# Building a Binder Against a Greasy, Charged Helical Surface

The target is an HK97 gp10 family phage protein from Bacillota, and the binder is a 64-residue minibinder made of three helices. The site poses a mixed chemical problem. Aromatic and aliphatic side chains from the target's helices form a broad greasy surface, which rewards close packing and the exclusion of water. Around it sit acidic residues on one side and basic ones on another, so a binder must also put the right charge in the right place. No laboratory measurement lies behind what follows: structures and binding outcomes alike are computed.

Target sequence: MFDGLDEWEKELMDVIQTDFPREFERLVIDLASELHEQVTGRTPVDTSNLQTNWKIGKIVKKGRDYYIQVFNNTEYAEHVEFGHRKKNSEEIVPGAHMMEISLAVLDARLPIYLQDWLSVFLDEHF

Starting binder sequence: MSIKLIYKNFFLNLLKKLEKNGMSESKLRAAEDAFDEAIEEEEEEDGDFDFAKIFKKVIKTLKE

Co-folded model of the target and the binder:
């Protein structure tokens, strides 16, 4: 340990300045792709225009956080997501909650996924 | 996603590898304290974290 510390320091500094930030940005993009797949799969099939119009935005570093969006600009996306009342009726169409559920599933998986990703990354470089 | 949180998790996993290779618990604690202190110092500043600077401080502590 001690007699290898200078060599280890050099490897660490290379990794934290180049490989880690690059690979982490890729991870953020991959998480958005997973979310996109999940929300697409949960979108009601009888709304195929909605189902095919989920998009992934650009990754943005804002302050000390990464942001990326998965979104849909279809006019009725909010009604399908959150539910709505049928016109001229007391009937309520319940929401599909495709984004809400997909985010909850991703959020529940994220700690394990991140830990596994870090383990692989560290094994590849150290 | 918080950049601070990701680098802290990276660092904690790095400490686990050092522990497995026989680094003393007192040095590991000192290294963690150095990391957290360096983070707090940079949080008082505007701009991005400089993790090269932060890890240099940690390594200095490990070499003491």
């Amino acid at each position: 340990m001690f007699d290898g510390l200078d060599e280890w320091e050099k490897e660490l500094m290379d990794v934290i300045q180049t490989d880690f930030p690059r690979e982490f940005e890729r991870l953020v993009i991959d998480l958005a792709s997973e979310l996109h797949e999940q929300v697409t799969g949960r979108t009601p099939v009888d709304t195929s225009n909605l189902q095919t119009n989920w998009k992934i935005g650009k990754i943005v570093k804002k302050g000390r956080d990464y942001y990326i969006q998965v979104f849909n600009n279809t006019e009725y996306a909010e009604h399908v997501e959150f539910g709505h009342r049928k016109k001229n009726s007391e009937e309520i169409v319940p929401g599909a909650h495709m984004m809400e559920i997909s985010l909850a599933v991703l959020d529940a998986r994220l700690p394990i996924y991140l830990q596994d990703w870090l383990s692989v990354f560290l094994d590849e470089h150290f | 996603m918080s950049i601070k949180l990701i680098y802290k998790n990276f660092f904690l996993n790095l400490l686990k590898k050092l522990e497995k290779n026989g680094m003393s618990e007192s040095k590991l604690r000192a290294a963690e304290d150095a990391f957290d202190e360096a983070i707090e110092e940079e949080e008082e500043e505007d701009g991005d974290f400089d993790f090269a600077k932060i890890f240099k401080k940690v390594i200095k502590t490990l070499k003491e």

In the starting model, binder helix 1 lays I3, I6, F10 and L14 along the target's greasy surface. Helix 3 adds A52, F55, I59 and K63, the last near the target's acids D6 and E9. Between them, the binder's E42, E45 and G47 offer backbone hydrogen bonds to the target's R64, and D48 forms a salt bridge with its K61. This design is the first incumbent, the one each variant must beat.

## The centre and start of helix 1

The first variant combines F10I and K17E. As far as binding the target goes, the pair is predicted to be strongly detrimental, and the incumbent stays. In the incumbent, F10 sits mid-helix against the target's L12, I16, F20, L118, F121 and L122, while K17 packs on L122 and pairs with D123. The variant has no reliable docked model, so its new contacts can't be read. One likely factor is charge: E17 would bring a negative group towards the acidic D123. The two mutations are not separated.

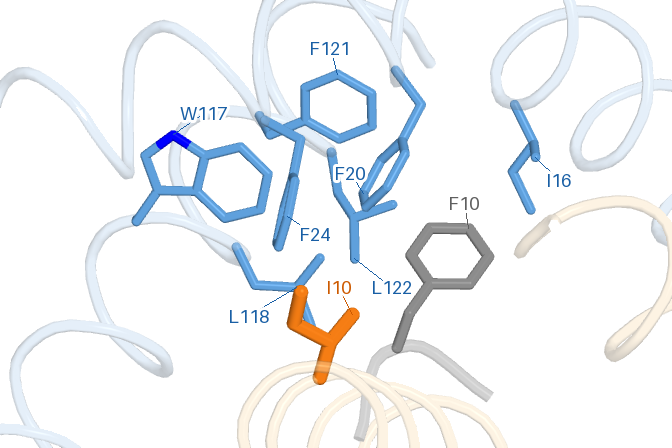
Close-up of F10I, with the old side chain in gray, the new one in orange and target residues in blue, including I16, F20, L118, F121 and L122. These views use one predicted model apiece and draw its polar contacts as dashes; the description keeps to bonds found in a majority of the models.

Next come S2P, I3F, I59T and L62F together. Entry S2P/I3F/I59T/L62F, predicted effect: very unfavorable for binding. The incumbent is kept. I3 packs on the target's K61, R64, D65 and Y66 and shares a backbone-to-backbone hydrogen bond with R64; I59 packs on E9 and L12. S2 and L62 make only light contact. The model settles on no dependable pose for the variant. Proline cannot donate a backbone hydrogen bond and may disturb the start of the helix, but four simultaneous mutations leave the cause open.

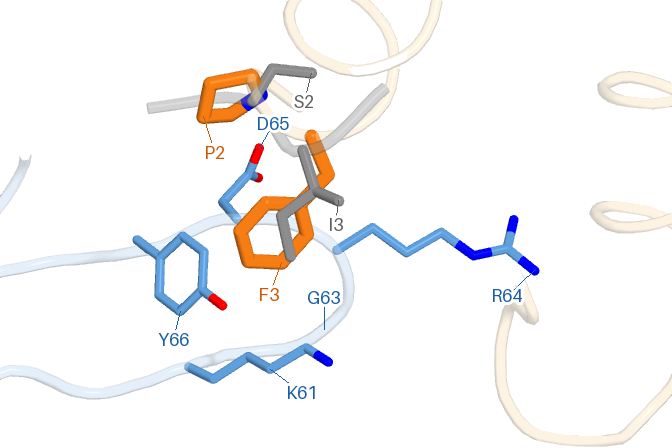
Close-up of I3F and S2P, with the variant laid onto the earlier design's pose, near the target's K61, G63, R64, D65 and Y66.

## Where helices 1 and 3 flank the target

The next variant carries N9Q and A52K. Against the target, it is predicted to perform on par with the incumbent, which stays in place. N9 grazes L114 and L118; Q9 touches only L118. On helix 3, A52 and K52 both pack on the target's Q17. A plausible reading is that lysine's flexible chain is tolerated at this polar neighbour.

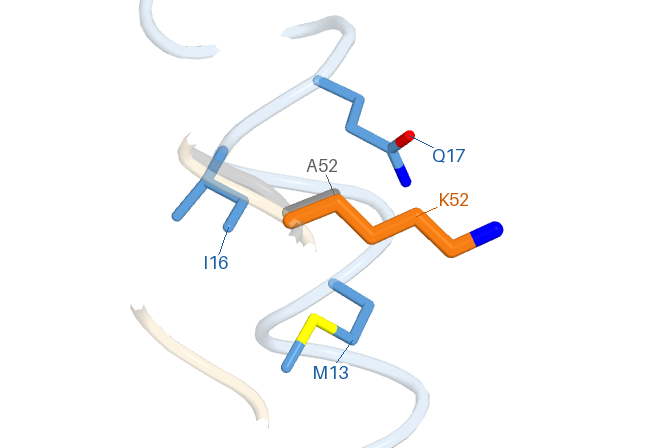
Close-up of A52K beside the target's M13, I16 and Q17.

L14Q, K17R, D50N and I59V arrive together. Annotation for L14Q/K17R/D50N/I59V: probably a better binder, by prediction, and the new incumbent. Q14 keeps L14's packing on the target's W8, L12 and F126, and its backbone now hydrogen-bonds to W8. R17 leaves L122 and D123 to pack on W8 and pair with E11. V59 keeps E9 but gives up L12, and position 50 touches nothing before or after. R17 probably suits this spot because it stays positive beside an acid, though the gain belongs to the set and not to any one member.

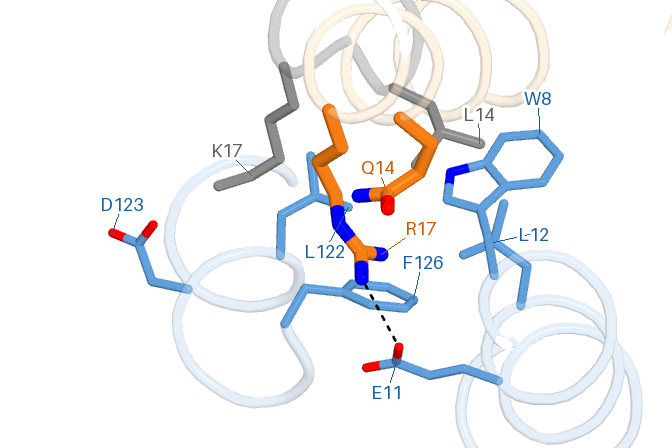
Close-up of L14Q and K17R near the target's W8, E11, L12, L122, D123 and F126.

## The helix 3 face

Now M1I, A52L, F55V and V59H are tried as a group. As far as binding the target goes, this combination is predicted to be highly detrimental, so the incumbent holds. There, M1 packs on L114, A52 on M13 and Q17, V59 on E9, and F55 spans W8, E9, L12, M13 and I16. The variant's placement is too uncertain to interpret. F55V may contribute by replacing a large side chain with a short one on a wide greasy patch, but it is not tested alone.

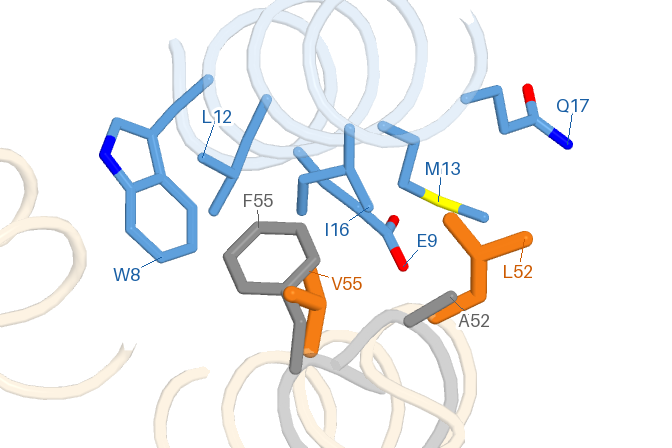
Close-up of F55V and A52L near the target's W8, E9, L12, M13, I16 and Q17.

The next variant pairs I6V with F55M. Entry I6V/F55M, predicted effect: favorable for binding. It becomes the incumbent. V6 keeps F20 and L118 but loses F24 and L114; M55 keeps L12, M13 and I16 but loses W8 and E9. Both footprints shrink, so these contacts don't explain the gain, and the two mutations can't be credited separately.

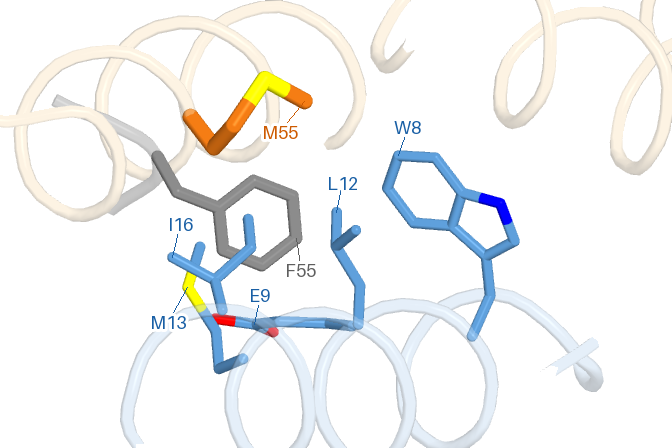
Close-up of F55M against the target's W8, E9, L12, M13 and I16.

A52G then stands alone. Against the target, the A52G variant is predicted to perform about as well as the incumbent, which is retained. A52 packs on Q17, whereas G52 only brushes M13 and I16. Elsewhere, Q14 gains a hydrogen bond to W8 while M55 loses M13. Alanine's side chain is just one methyl group, so removing it probably costs little.

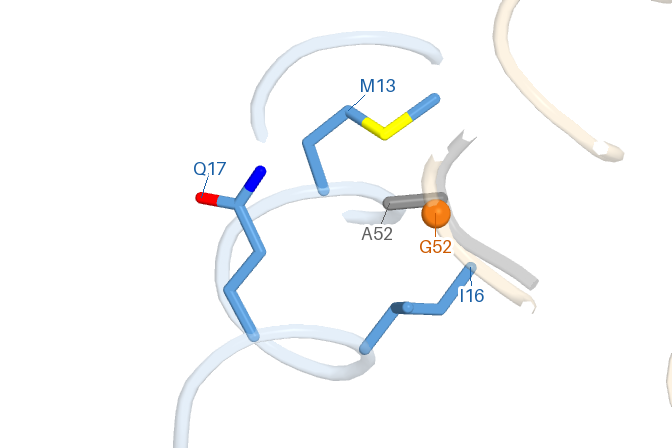
Close-up of A52G beside the target's M13, I16 and Q17.

## The helix 1 core and the acidic corner

M1V, F10M, N21L and N50W come as one variant. Annotation for M1V/F10M/N21L/N50W: probably a much worse binder, by prediction. The incumbent remains. Its F10 packs on seven target residues: L12, I16, F20, L118, F121, L122 and F126. M1 packs on L114, while N21 and N50 have no steady contact. No trustworthy complex emerges for the variant. Losing F10's aromatic ring among the target's phenylalanines is a likely contributor, although the other three changes confound it.

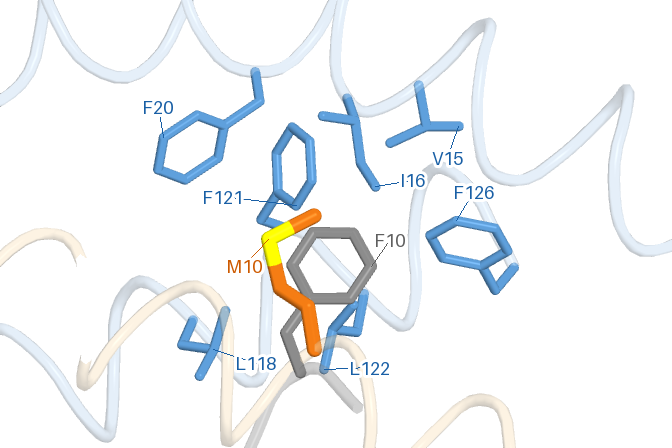
Close-up of F10M amid the target's V15, I16, F20, L118, F121, L122 and F126.

K63H is a single mutation near the end of helix 3. As far as binding the target goes, K63H is predicted to be neutral, and the incumbent stays. K63 packs on L5 and forms salt bridges with D6 and E9; H63 keeps L5 and hydrogen-bonds to E9. That polar contact may partly make up for the lost salt bridges.

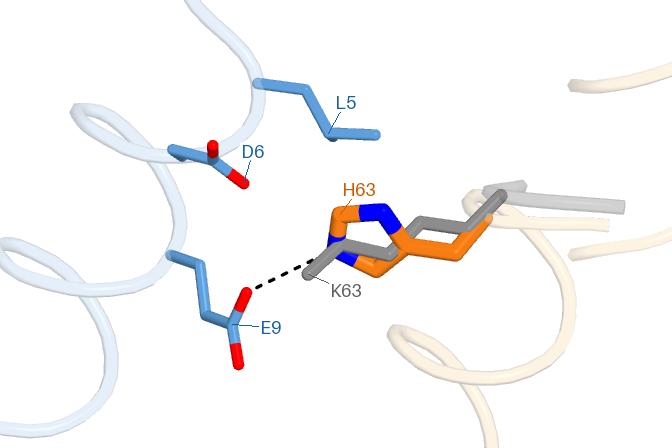
Close-up of K63H near the target's L5, D6 and E9.

A52K returns, this time alone and on a changed background. Entry A52K, predicted effect: favorable for binding. It is carried forward. A52 packs on Q17; K52 packs on M13 instead. Around it, Y7 gains I16 and L18 gains L5, while F10 gains V15 but loses F20 and L118. Lysine's long carbon chain can plausibly cover M13 while its charged end stays in water. Why the same mutation was neutral alongside N9Q on the starting design is not settled by the contacts.

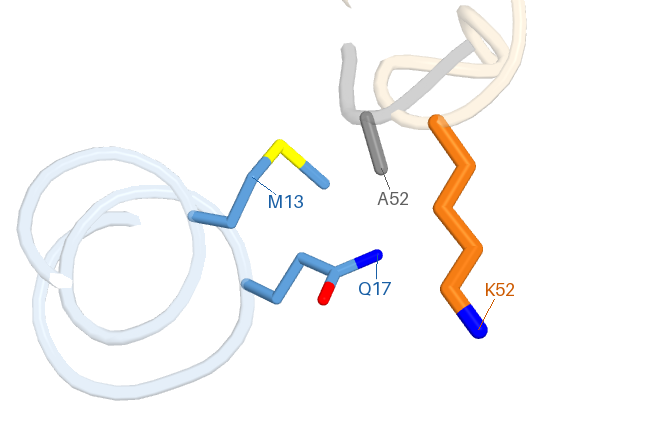
Close-up of A52K, with the old binder laid onto the new pose, beside the target's M13 and Q17.

## The loop at R64 and its neighbours

V6I, E42Q, F49L and F51L are combined next. Against the target, this variant is predicted to perform worse than the incumbent, which is kept. I6 holds the same partners as V6: F20, L114 and L118. E42's backbone hydrogen bond to R64 disappears in Q42, F49's packing on R64 weakens in L49, and L51 keeps I16 but loses M13. The thinner contact around R64 may matter, but no single mutation is isolated.

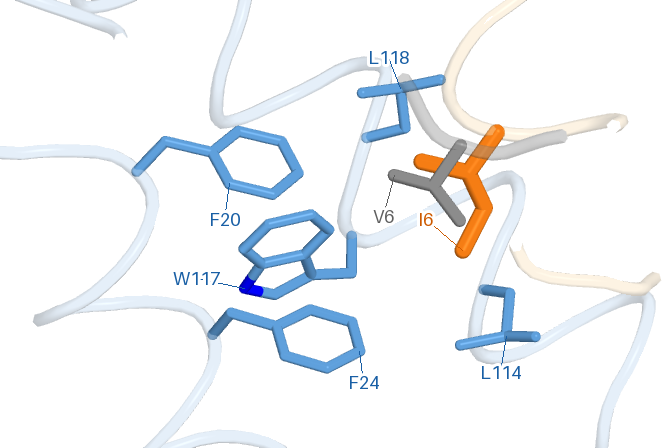
Close-up of V6I near the target's F20, F24, L114, W117 and L118.

F11Y, E42K, F49Y and K52E follow as a set. Annotation for F11Y/E42K/F49Y/K52E: probably a far worse binder, by prediction. The incumbent stays. F11's slight touch on W8 vanishes. K42 loses the backbone hydrogen bond to R64, Y49 only skims that residue, and the backbone bonds from E45 and G47 go too. E52 swaps M13 for packing and a hydrogen bond with Q17. K42 probably fits poorly because it sets a positive charge near the positive R64; its share of the loss is unknown.

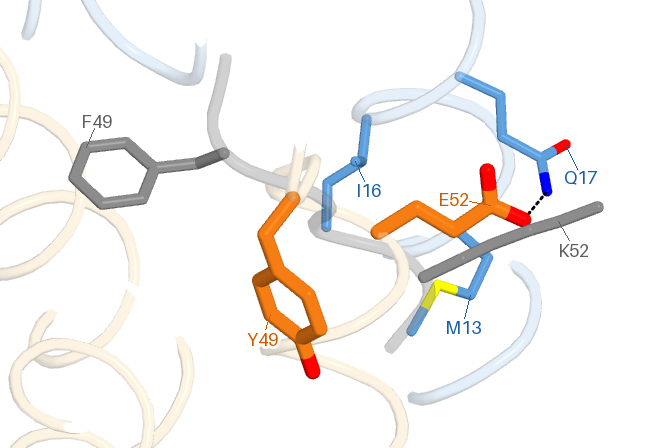
Close-up of K52E and F49Y, with the old binder laid onto the new pose, near the target's M13, I16 and Q17.

## Both helices revisited

K63R changes one basic residue for another. As far as binding the target goes, K63R is predicted to be detrimental, and the incumbent holds. K63 packs on M1 and L5 and pairs with D6. R63 loses M1 but keeps L5 and D6 and adds a salt bridge with E9. Those local contacts don't account for the decline. Farther away, E42 loses its backbone hydrogen bond to R64.

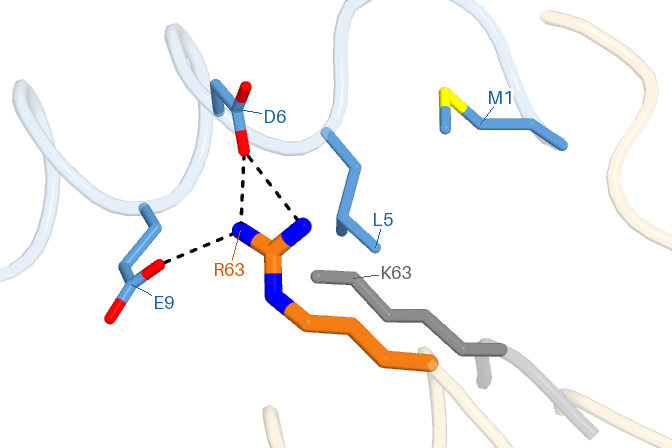
Close-up of K63R near the target's M1, L5, D6 and E9.

N13V, Q14I, G47D and M55N are made together. Entry N13V/Q14I/G47D/M55N, predicted effect: severely unfavorable for binding. The incumbent is unchanged. In it, N13 packs on L122, Q14 on W8, L12 and F126, and M55 on W8, L12 and M13, while the backbones of Q14 and G47 hydrogen-bond to W8 and R64. The variant's pose is unresolved. M55N probably hurts by putting a short polar group on a greasy patch, but its effect is not isolated.

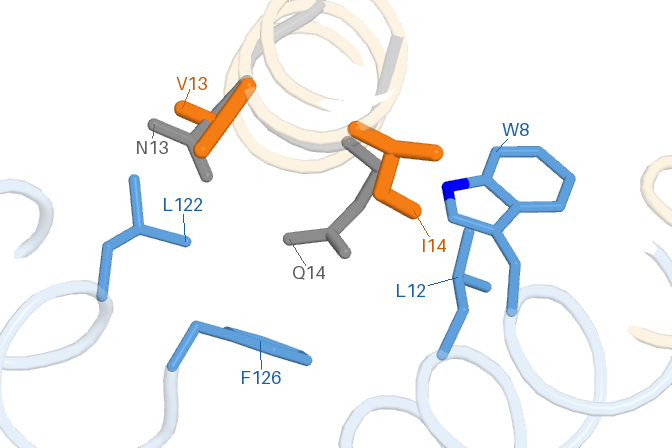
Close-up of Q14I and N13V, with the variant laid onto the earlier design's pose, near the target's W8, L12, L122 and F126.

R17F is tested alone. Against the target, the R17F variant is predicted to perform worse than the incumbent, which remains. Both side chains pack on W8 and F126, but only R17 forms a salt bridge with E11. Losing that charge pairing is the likeliest reason, since the aromatic replacement keeps the packing.

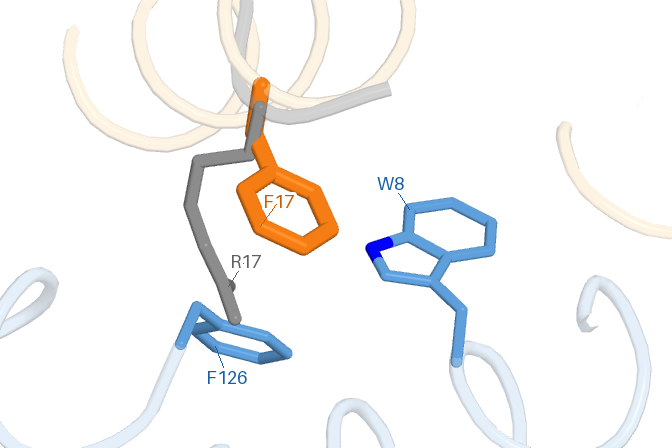
Close-up of R17F, with the old binder laid onto the new pose, beside the target's W8 and F126.

F51M is another single mutation, at the start of helix 3. Annotation for F51M: probably a much worse binder, by prediction. It is not carried forward. F51 packs on M13 and I16; M51 keeps only I16. Elsewhere, M1 loses P111 and V6 loses L118. The loss of a flat aromatic surface over M13 is a reasonable inference, though the size of the drop seems larger than these contacts suggest.

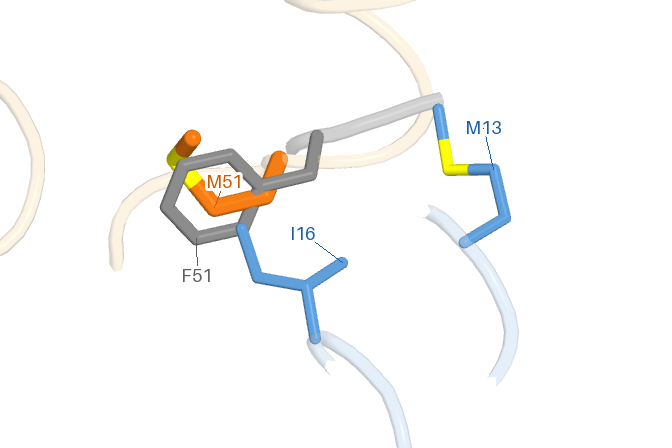
Close-up of F51M against the target's M13 and I16.

## The final design and what this target wants

The best design is therefore the incumbent that A52K produced. It differs from the start by I6V, L14Q, K17R, D50N, A52K, F55M and I59V, and is predicted to bind far better than the starting design.

Final binder sequence: MSIKLVYKNFFLNQLKRLEKNGMSESKLRAAEDAFDEAIEEEEEEDGDFNFKKIMKKVVKTLKE

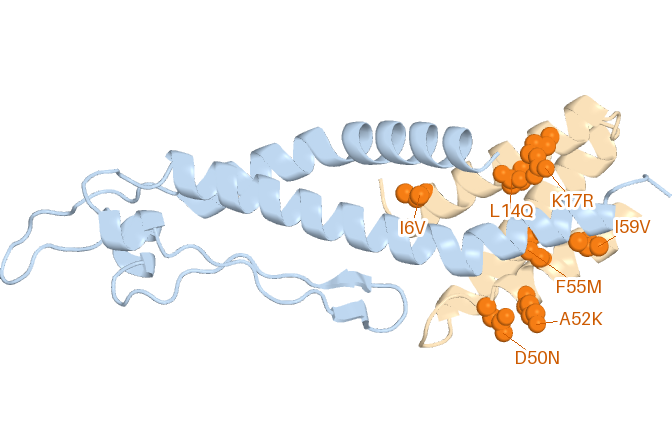
The whole final complex, with the target in pale blue, the binder in pale orange and the side chains that differ from the start as orange spheres.

The predictions favor a greasy, well-filled helix 1. F10 is its centre, and both variants that replace it fall far behind, though always with other changes. V6 adds a smaller contact beside it. At position 17 the preference is for a positive side chain that can also pack: arginine pairs with the target's E11, phenylalanine alone is worse, and glutamate appears only in a failing pair.

On helix 3, the clearest single-mutation evidence is to keep F51 aromatic and to place lysine at 52, over M13. Position 55 seems to want a long, greasy side chain, since valine and asparagine occur only in losing groups. Lysine at 63 suits the acidic corner; histidine is tolerated, while arginine is worse despite keeping its charge.

Around the target's R64, the predictions favor leaving E42, G47 and F49 alone, although changes there were never tested singly. Above all, avoid trimming the aromatic anchors, placing acids beside the target's acids, or adding positive charge near R64.